Interviewer: A valine that offers its backbone to a partner strand marks this site on a HAD superfamily hydrolase (TIGR01509 family) from Pseudonocardiaceae.

The target is: MPAEAVLFDFNGTLSDDEPLLLRIFTELFAEHLNWRMSPDEYYTRLAGLSDEEIVRTAVTERIGDSPDTVRLLLDRRRQRYRELFAERPTITESALALVQLLSERGIPQGIVTGASRIDVSYALSTVGIEDQFDALVCMEDVHAGKPDPEGYLRGARELGIRPERTYVFEDSVPGLRAARAAGMVGVAVVGTRPAGELRAEAHAVLDRLDTTAWQLLGEEN

The starting 67-residue minibinder is: MDYLLVLSKDDDGNVWVEVYDENDPDGEPLAVVEFPPDESDEVRRFISDLFRGLIDPRRDRRYRRRR

Predicted structure:
């Protein structure tokens, strides 16, 4: 079924940066919360949630409700992410090629992310594609994060396209569940979670985010 | 009947399409088809025909493509 719109998750999907985020949060939680978080804990409990939800969950569980600590860790996450992204940008050439293809084909496209607007805008500007997106729905724009469908529904509304004609690219179970709850076509991108876990939650699975996706999205000729 | 599709591209640029029953995503694929890199329109046609019911991989494997 041809796509009328595309919505991308950012971290782990458009940007191949979940290992980077694991590194950042591991460092921050060890230093500030005395928590030696394992990779499995990150990927099973936190990956796919908004940055605020990730930090607030960790802070609350380890030291109790502390808005000041949450704010500090979010600020430190921003600083560290920018350093690492500038050194080696994680938005891949194959992802850029797909974004360009969608633009050339006149398919509206947007981003729905648990990251803050300033962080996403920095990454998109650094690789020169910020103007390629007709919608940018970030952590600050929603009341509830994934798996709640609010962000994806807002994204489709901003694109002016009905949910059932909107394709979502996601690397996480919460994100795929948000897409399903929004009535959209969820496409999993392998890299963050085992493919078997994603298969239960998606309509299709891609081994990477690249122009092969057009085979799902494009019209028959 | 709804399907789960798994798409991949190998190092030679061939596109692989695996078709699963959406209710049995960990089971055996209903079809596994390879398309050379110059057959991108054929991939879209296969997927379109599948969802339109013109191909039924549970009953007829003559539309299944192999490398």
């Amino acid at each position: 079924m041809p796509a009328e719109a595309v919505l991308f998750d950012f971290n782990g999907t458009l940007s191949d940066d979940e290992p980077l985020l694991l590194r950042i949060f591991t460092e921050l939680f060890a230093e500030h919360l005395n928590w030696r978080m394992s990779p499995d804990e990150y990927y099973t409990r936190l990956a796919g949630l908004s940055d605020e939800e990730i930090v607030r969950t960790a802070v609350t569980e380890r030291i109790g409700d502390s808005p000041d600590t949450v704010r500090l860790l979010l600020d430190r996450r921003r600083q560290r992410y920018r350093e690492l992204f500038a050194e080696r940008p994680t938005i891949t050439e194959s992802a850029l090629a797909l974004v360009q293809l969608l633009s050339e084909r006149g398919i509206p496209q947007g981003i729905v992310t648990g990251a803050s607007r300033i962080d996403v805008s920095y990454a998109l500007s650094t690789v020169g594609i910020e103007d390629q997106f007709d919608a940018l729905v970030c952590m600050e724009d929603v009341h509830a994060g994934k798996p709640d469908p609010e962000g994806y529904l807002r994204g489709a509304r901003e694109l002016g396209i009905r949910p059932e004609r909107t394709y979502v690219f996601e690397d996480s179970v919460p994100g795929l569940r948000a897409a399903r709850a929004a009535g959209m076509v969820g496409v999993a991108v392998v890299g963050t979670r085992p493919a078997g876990e994603l298969r239960a939650e998606a309509h299709a699975v891609l081994d990477r985010l690249d122009t092969t996706a057009w085979q799902l999205l494009g019209e028959e000729n | 009947m709804d399907y789960l599709l798994v798409l991949s591209k190998d190092d030679d640029g061939n596109v692989w399409v695996e078709v699963y029953d959406e209710n049995d995503p960990d089971g055996e694929p209903l079809a596994v088809v390879e398309f050379p890199p110059d057959e991108s329109d054929e991939v879209r046609r296969f997927i379109s025909d599948l969802f339109r019911g013109l191909i039924d991989p549970r009953r007829d494997r003559r539309y299944r493509r192999r490398r």

How do they meet?

Designer: Every structure and outcome here comes from computation, with nothing measured in an assay. The binder's first strand pairs with the target backbone at H203, V205 and D207, while its helix lies along target residues W214 to N221. Residues numbered above 67 are the target's; the others I mention are the binder's.

Interviewer: Should the first step, L5W+K9D, make it bind worse than the starting design?

Designer: Yes, far worse in the prediction. L5 makes backbone hydrogen bonds with H203 and V205, and K9 hydrogen-bonds to T212. The variant has no reliable placement, so neither mutation can be singled out.

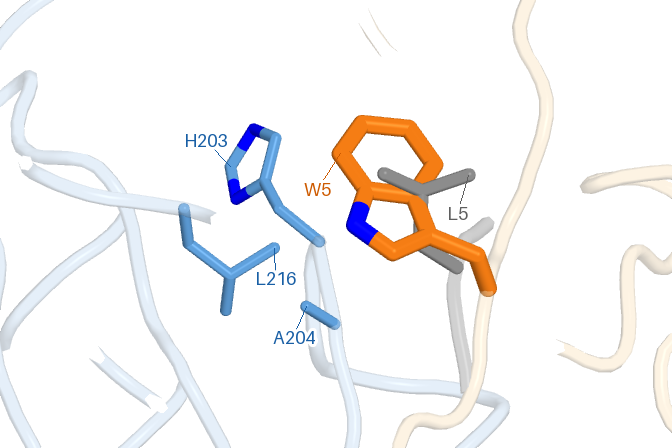
L5W near target H203, A204 and L216, with the old side chain gray, the new one orange and target residues blue. Only one of the repeated predictions is pictured each time, with dashes for its possible hydrogen bonds; the text goes by what most predictions agree on, which may be fewer bonds.

Interviewer: Is L4Q+D41N+R44Y+D49S bad news for binding?

Designer: Yes, the prediction is very bad news. It changes L4 against R199 and A204, D41 bonded to N221, R44 along W214, Q215 and G218, and D49 beside E220. Any relief from removing that last pairing of like charges seems outweighed, and no trustworthy complex emerges.

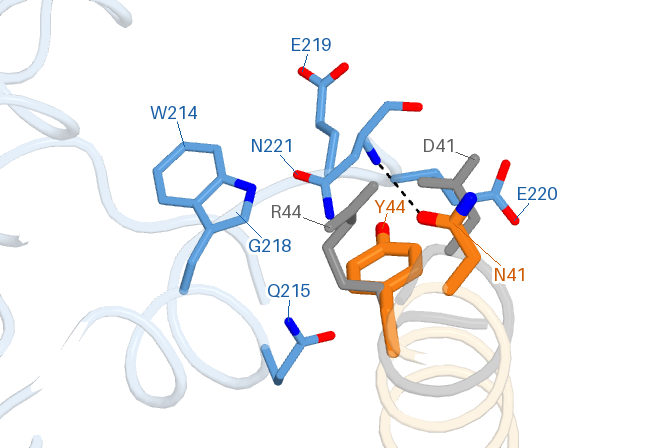
R44Y and D41N beside target W214, Q215 and G218 to N221.

Interviewer: Does L7I give better affinity?

Designer: No, predicted affinity is about equal, so leucine stays. Isoleucine keeps the backbone bonds to V205 and D207 and the hydrophobic contact with L206 and L216, although V6 slips off V205.

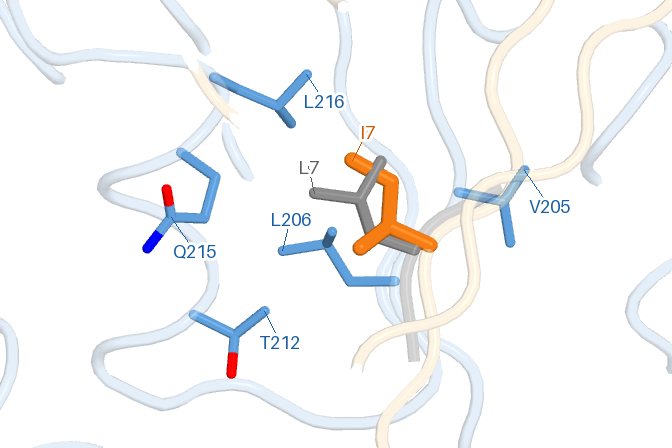
L7I among target V205, L206, T212, Q215 and L216.

Interviewer: Is binding gained or reduced with V6F+L7V+R45N+S48N?

Designer: Greatly reduced, as modelled. Beforehand, V6 rests on V205, L7 on L206 and L216, and R45 forms a salt bridge with E220, which S48 grazes. Phenylalanine might crowd the paired strands, but the new arrangement is too uncertain to tell.

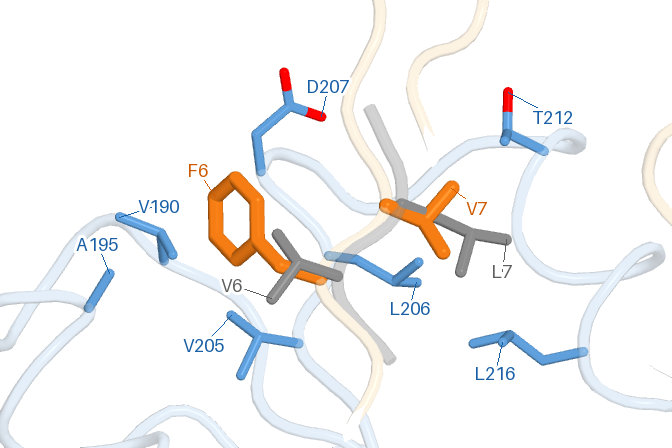
L7V and V6F near target V205, L206, D207 and L216.

Interviewer: Does L5P weaken binding?

Designer: No, it strengthens predicted binding, giving a new best design so far. Proline has no amide hydrogen, and the backbone bond with H203 goes, but pairing with V205 survives and the ring settles on A204. V6 now reaches R199, L7 reaches Q215 and P25 reaches A200. L4 leaves A204, I47 leaves Q215, and Y20 loses its hydrogen bond to R199. Proline often disrupts strands; here its packing and rigidity may repay the cost.

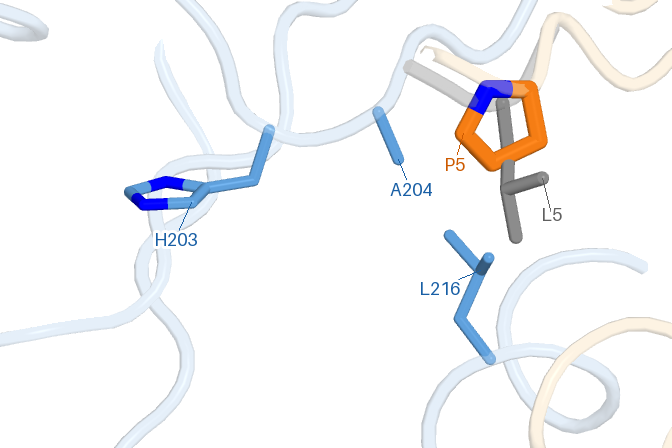
L5P beside target H203, A204 and L216.

Interviewer: With P5 carried forward, should L7I bind worse than the best design so far?

Designer: No, it is expected to bind about the same, and is not kept. Isoleucine holds L206 and L216 but gives up leucine's contact with T212 and Q215. Meanwhile I47 meets Q215 and F51 meets L216, perhaps compensating.

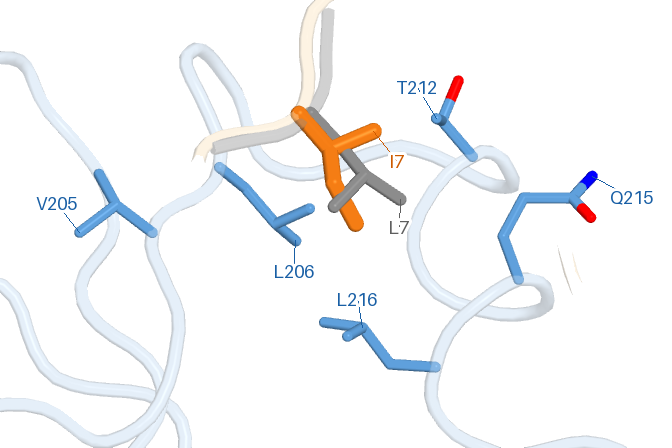
L7I with target L206, T212, Q215 and L216.

Interviewer: Is L4V+L7Q+K9D+F51H bad news?

Designer: Yes, computed binding is far worse. V4 still touches R199, Q7 adds hydrogen bonds to T212 and Q215, and H51 bonds to H203, which F51 only brushed. However, Q7 puts a polar group against L206 and L216, and D9 gains a salt bridge with R208 at the price of sitting near acidic D207 and D210. Those costs plausibly exceed the value of the new bonds.

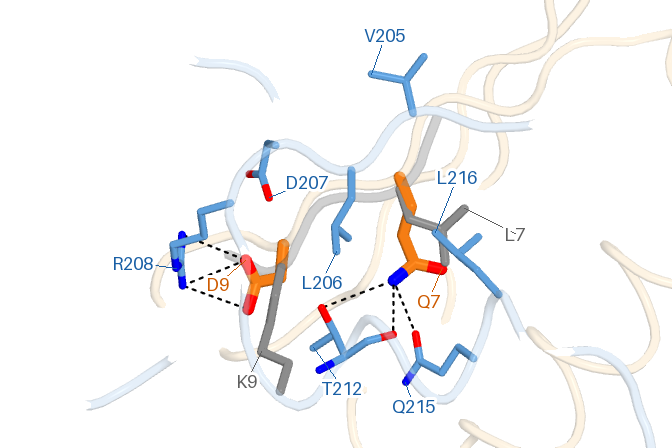
L7Q and K9D near target L206, D207, R208, T212, Q215 and L216.

Interviewer: Does R45K+F51W improve affinity?

Designer: Yes, predicted affinity is better, and both are kept. Where F51 skimmed H203 and L216, the larger tryptophan lies against Y167, A204 and L216. The binder's M1 also picks up H203. Position 45 hardly reaches E220 either way, so fuller packing by the indole is the likelier explanation, though it is not isolated.

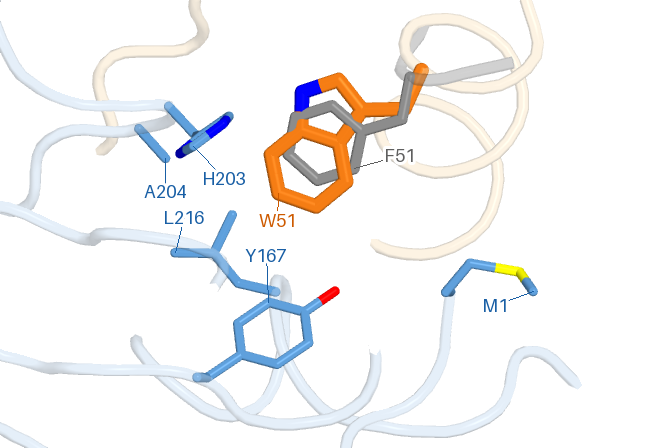
F51W among target Y167, H203, A204 and L216.

Interviewer: Is binding gained or reduced with R59K?

Designer: Neither; it is essentially unchanged in the prediction, and R59 stays. This loop position has no lasting contact with the target as either residue. A hydrogen bond appears between S40 and Q215, without evident benefit.

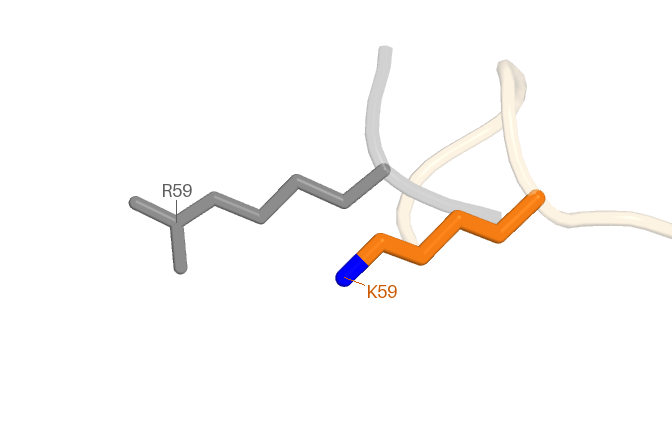
R59K, with the old binder laid onto the new pose and no target residue close enough to draw.

Interviewer: Does L7V+P25Y+V43S+K45H weaken binding?

Designer: Yes, predicted binding drops sharply. V7 keeps L206 and L216 but falls short of T212 and Q215, and S43 replaces packing against Q215 with a hydrogen bond. Y25 preserves proline's contacts with R199 and A200, and H45 leans on E220. Elsewhere, packing is both gained and lost, so the contacts identify no clear cause.

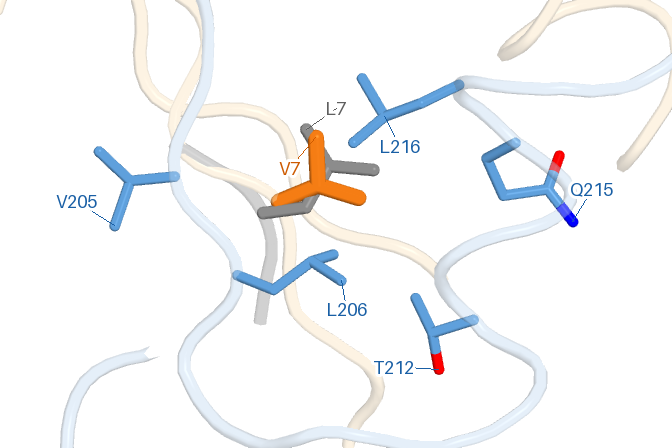
L7V beside target L206, T212, Q215 and L216.

Interviewer: Should D2P+L7I+E22P+D26K bind worse than the best design so far?

Designer: No, it is predicted to bind better, and all four mutations carry forward. K26 rests on G196, where aspartate only skirted G196 and R199. I7 keeps L206 and L216 while releasing T212 and Q215; I47 gains Q215 and L216, and the binder's M1 gains V185. Positions 2 and 22 stay off the target, though prolines might stiffen their loops. L7I alone was neutral earlier, so the benefit may lie in the others or in the combination.

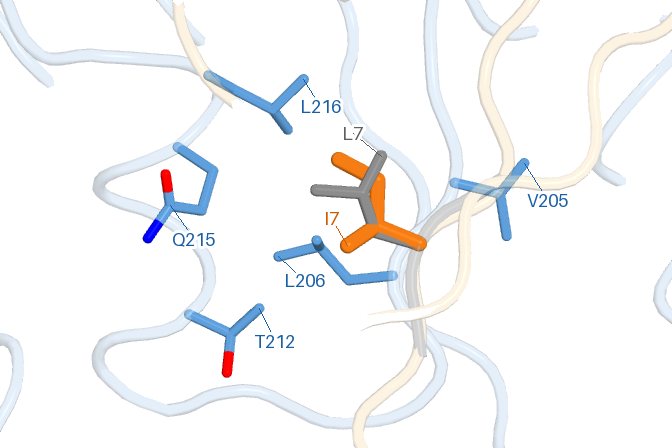
L7I near target V205, L206, Q215 and L216.

Interviewer: Is P5L+P25A bad news for binding?

Designer: Yes, modelled binding is worse. L5 regains the backbone bond with H203 but loses the packing on A204. A25 loses A200 and the backbone bond to R199, and K26 leaves G196. This agrees with the earlier preference for proline at position 5, although either mutation could contribute.

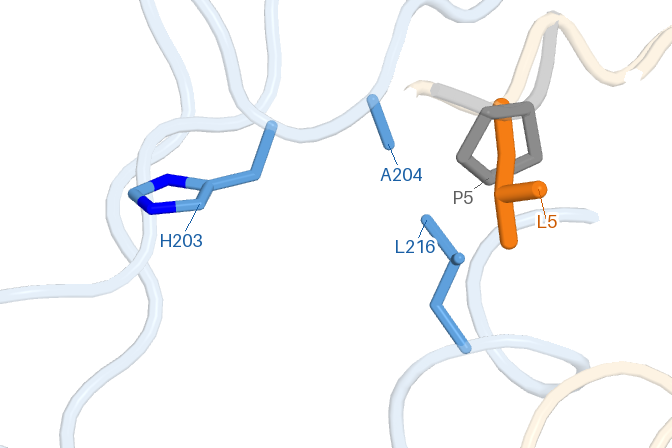
P5L next to target H203, A204 and L216.

Interviewer: Does Y3M+K9R+S40T+R44I give better affinity?

Designer: No, poorer predicted affinity. R9 keeps the bond to T212 and adds salt bridges with D207 and D210, but approaches positively charged R208. I44 keeps Q215 and trades W214, G218 and the hydrogen bond to E219's backbone for L216 and N221. Positions 3 and 40 remain marginal, while the binder's M1 loses V185 and H203. The new salt bridges apparently cannot cover the losses.

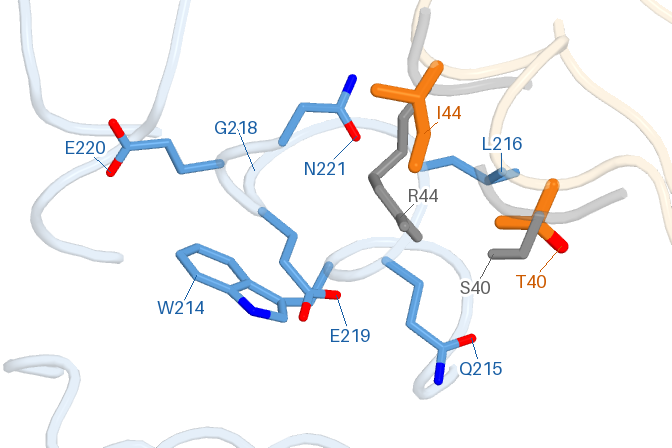
R44I and S40T along target W214, Q215, L216 and G218 to N221.

Interviewer: Is binding gained or reduced with I7E+K9W+R44E+W51R?

Designer: Heavily reduced, by the prediction. Charges replace I7 and W51, which both lie against hydrophobic L216, and the side chains bonding to T212 and E219 change too. Burying charge is costly, but with no dependable pose that remains an inference.

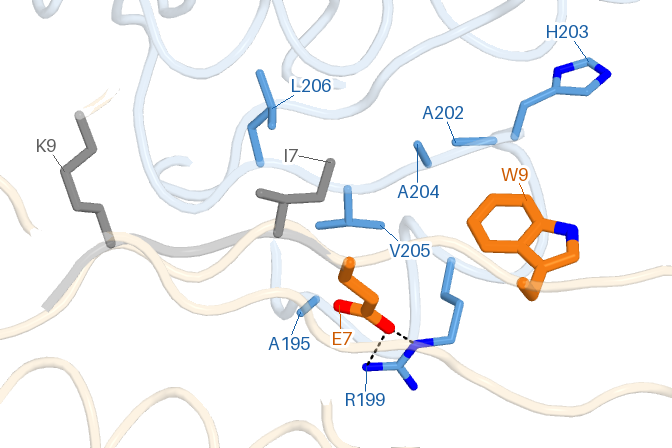
I7E and K9W with target R199, H203, A204, V205 and L206.

Interviewer: Does V6I+S40P+V43I+R52M weaken binding?

Designer: Yes, the computed loss is large. I6 still meets R199 and V205, I43 still meets Q215, and P40 remains at its fringe. M52 loses a faint touch on E220, K26 leaves G196 and D41 stops packing against N221, while hydrogen bonds appear elsewhere. These modest shifts do not explain so large a fall.

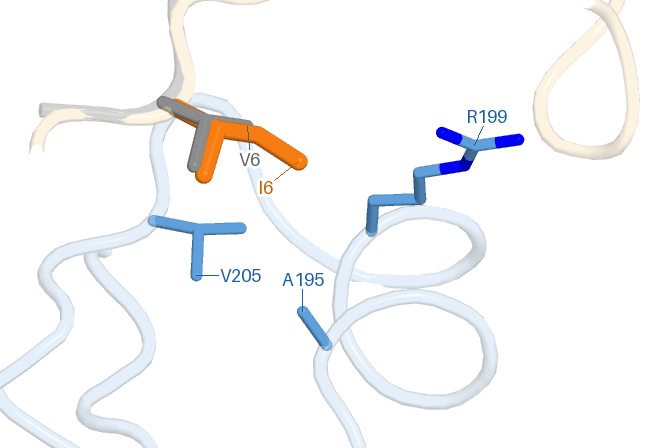
V6I beside target A195, R199 and V205.

Interviewer: Should L4F+I7F bind worse than the best design so far?

Designer: Yes, it is expected to bind far worse. L4 lies on R199, and I7 fits against L206 and L216. Aromatic rings may be too bulky to let the strands pair, though the variant cannot be placed well enough to show it.

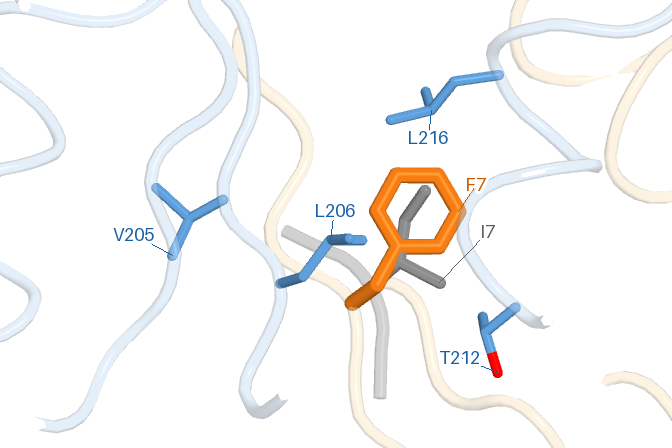
I7F near target V205, L206, T212 and L216.

Interviewer: Is I7V+S8T bad news?

Designer: No, neither good nor bad in the prediction, and it is not adopted. T8 touches D207 as serine did. V7 keeps V205 and L206 but loses L216 and the backbone bond with D207. That tolerance suggests valine alone may not explain the losses in earlier steps containing it.

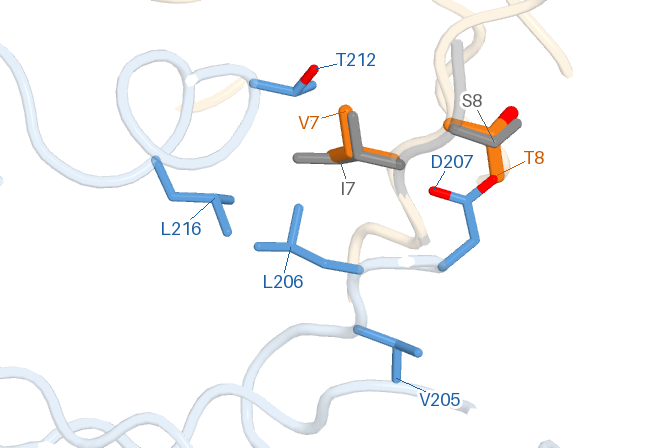
I7V and S8T beside target V205, L206, D207 and L216.

Interviewer: Which design comes out best overall?

Designer: The one carrying D2P+L5P+L7I+E22P+D26K+R45K+F51W. It is predicted to bind far better than the start, with a confidently modelled interface.

Its sequence is: MPYLPVISKDDDGNVWVEVYDPNDPKGEPLAVVEFPPDESDEVRKFISDLWRGLIDPRRDRRYRRRR

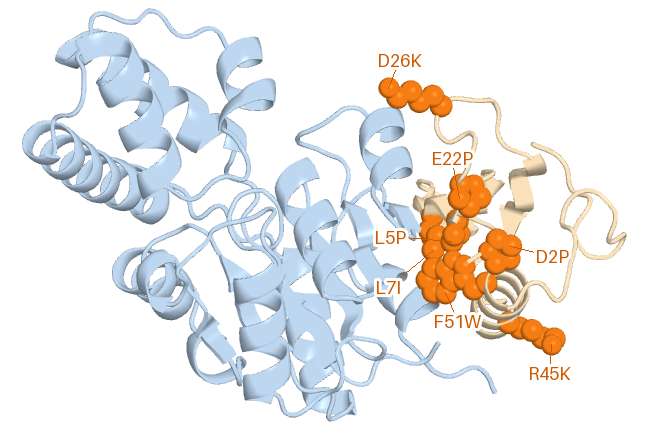
The whole final complex, with the target pale blue, the binder pale orange and side chains that differ from the start as orange spheres.

Interviewer: What does this target want from a binder?

Designer: The predictions favor a strand paired with V205 and D207, with proline at position 5 against A204, the only gain traced to a single mutation. They favor an aliphatic side chain at position 7 facing L206 and L216: leucine or isoleucine, with valine tolerated in one setting.

On the less direct evidence of combined mutations, they favor tryptophan at 51 against Y167, A204 and L216, and P25 and K26 over R199, A200 and G196. The best design also retains L4 and V6 on R199, V43 and I47 on Q215, and the long basic side chains of K9 and R44 bonding to T212 and E219's backbone.

The changes to avoid, all seen only in combinations, are polar, charged or aromatic residues at 7, aspartate at 9 beside the target's acids, histidine or arginine at 51, extra bulk along the pairing strand, and replacement of R44. Added hydrogen bonds and salt bridges do not reliably improve predicted binding here, so preserve the strand pairing and the nonpolar packing around it first.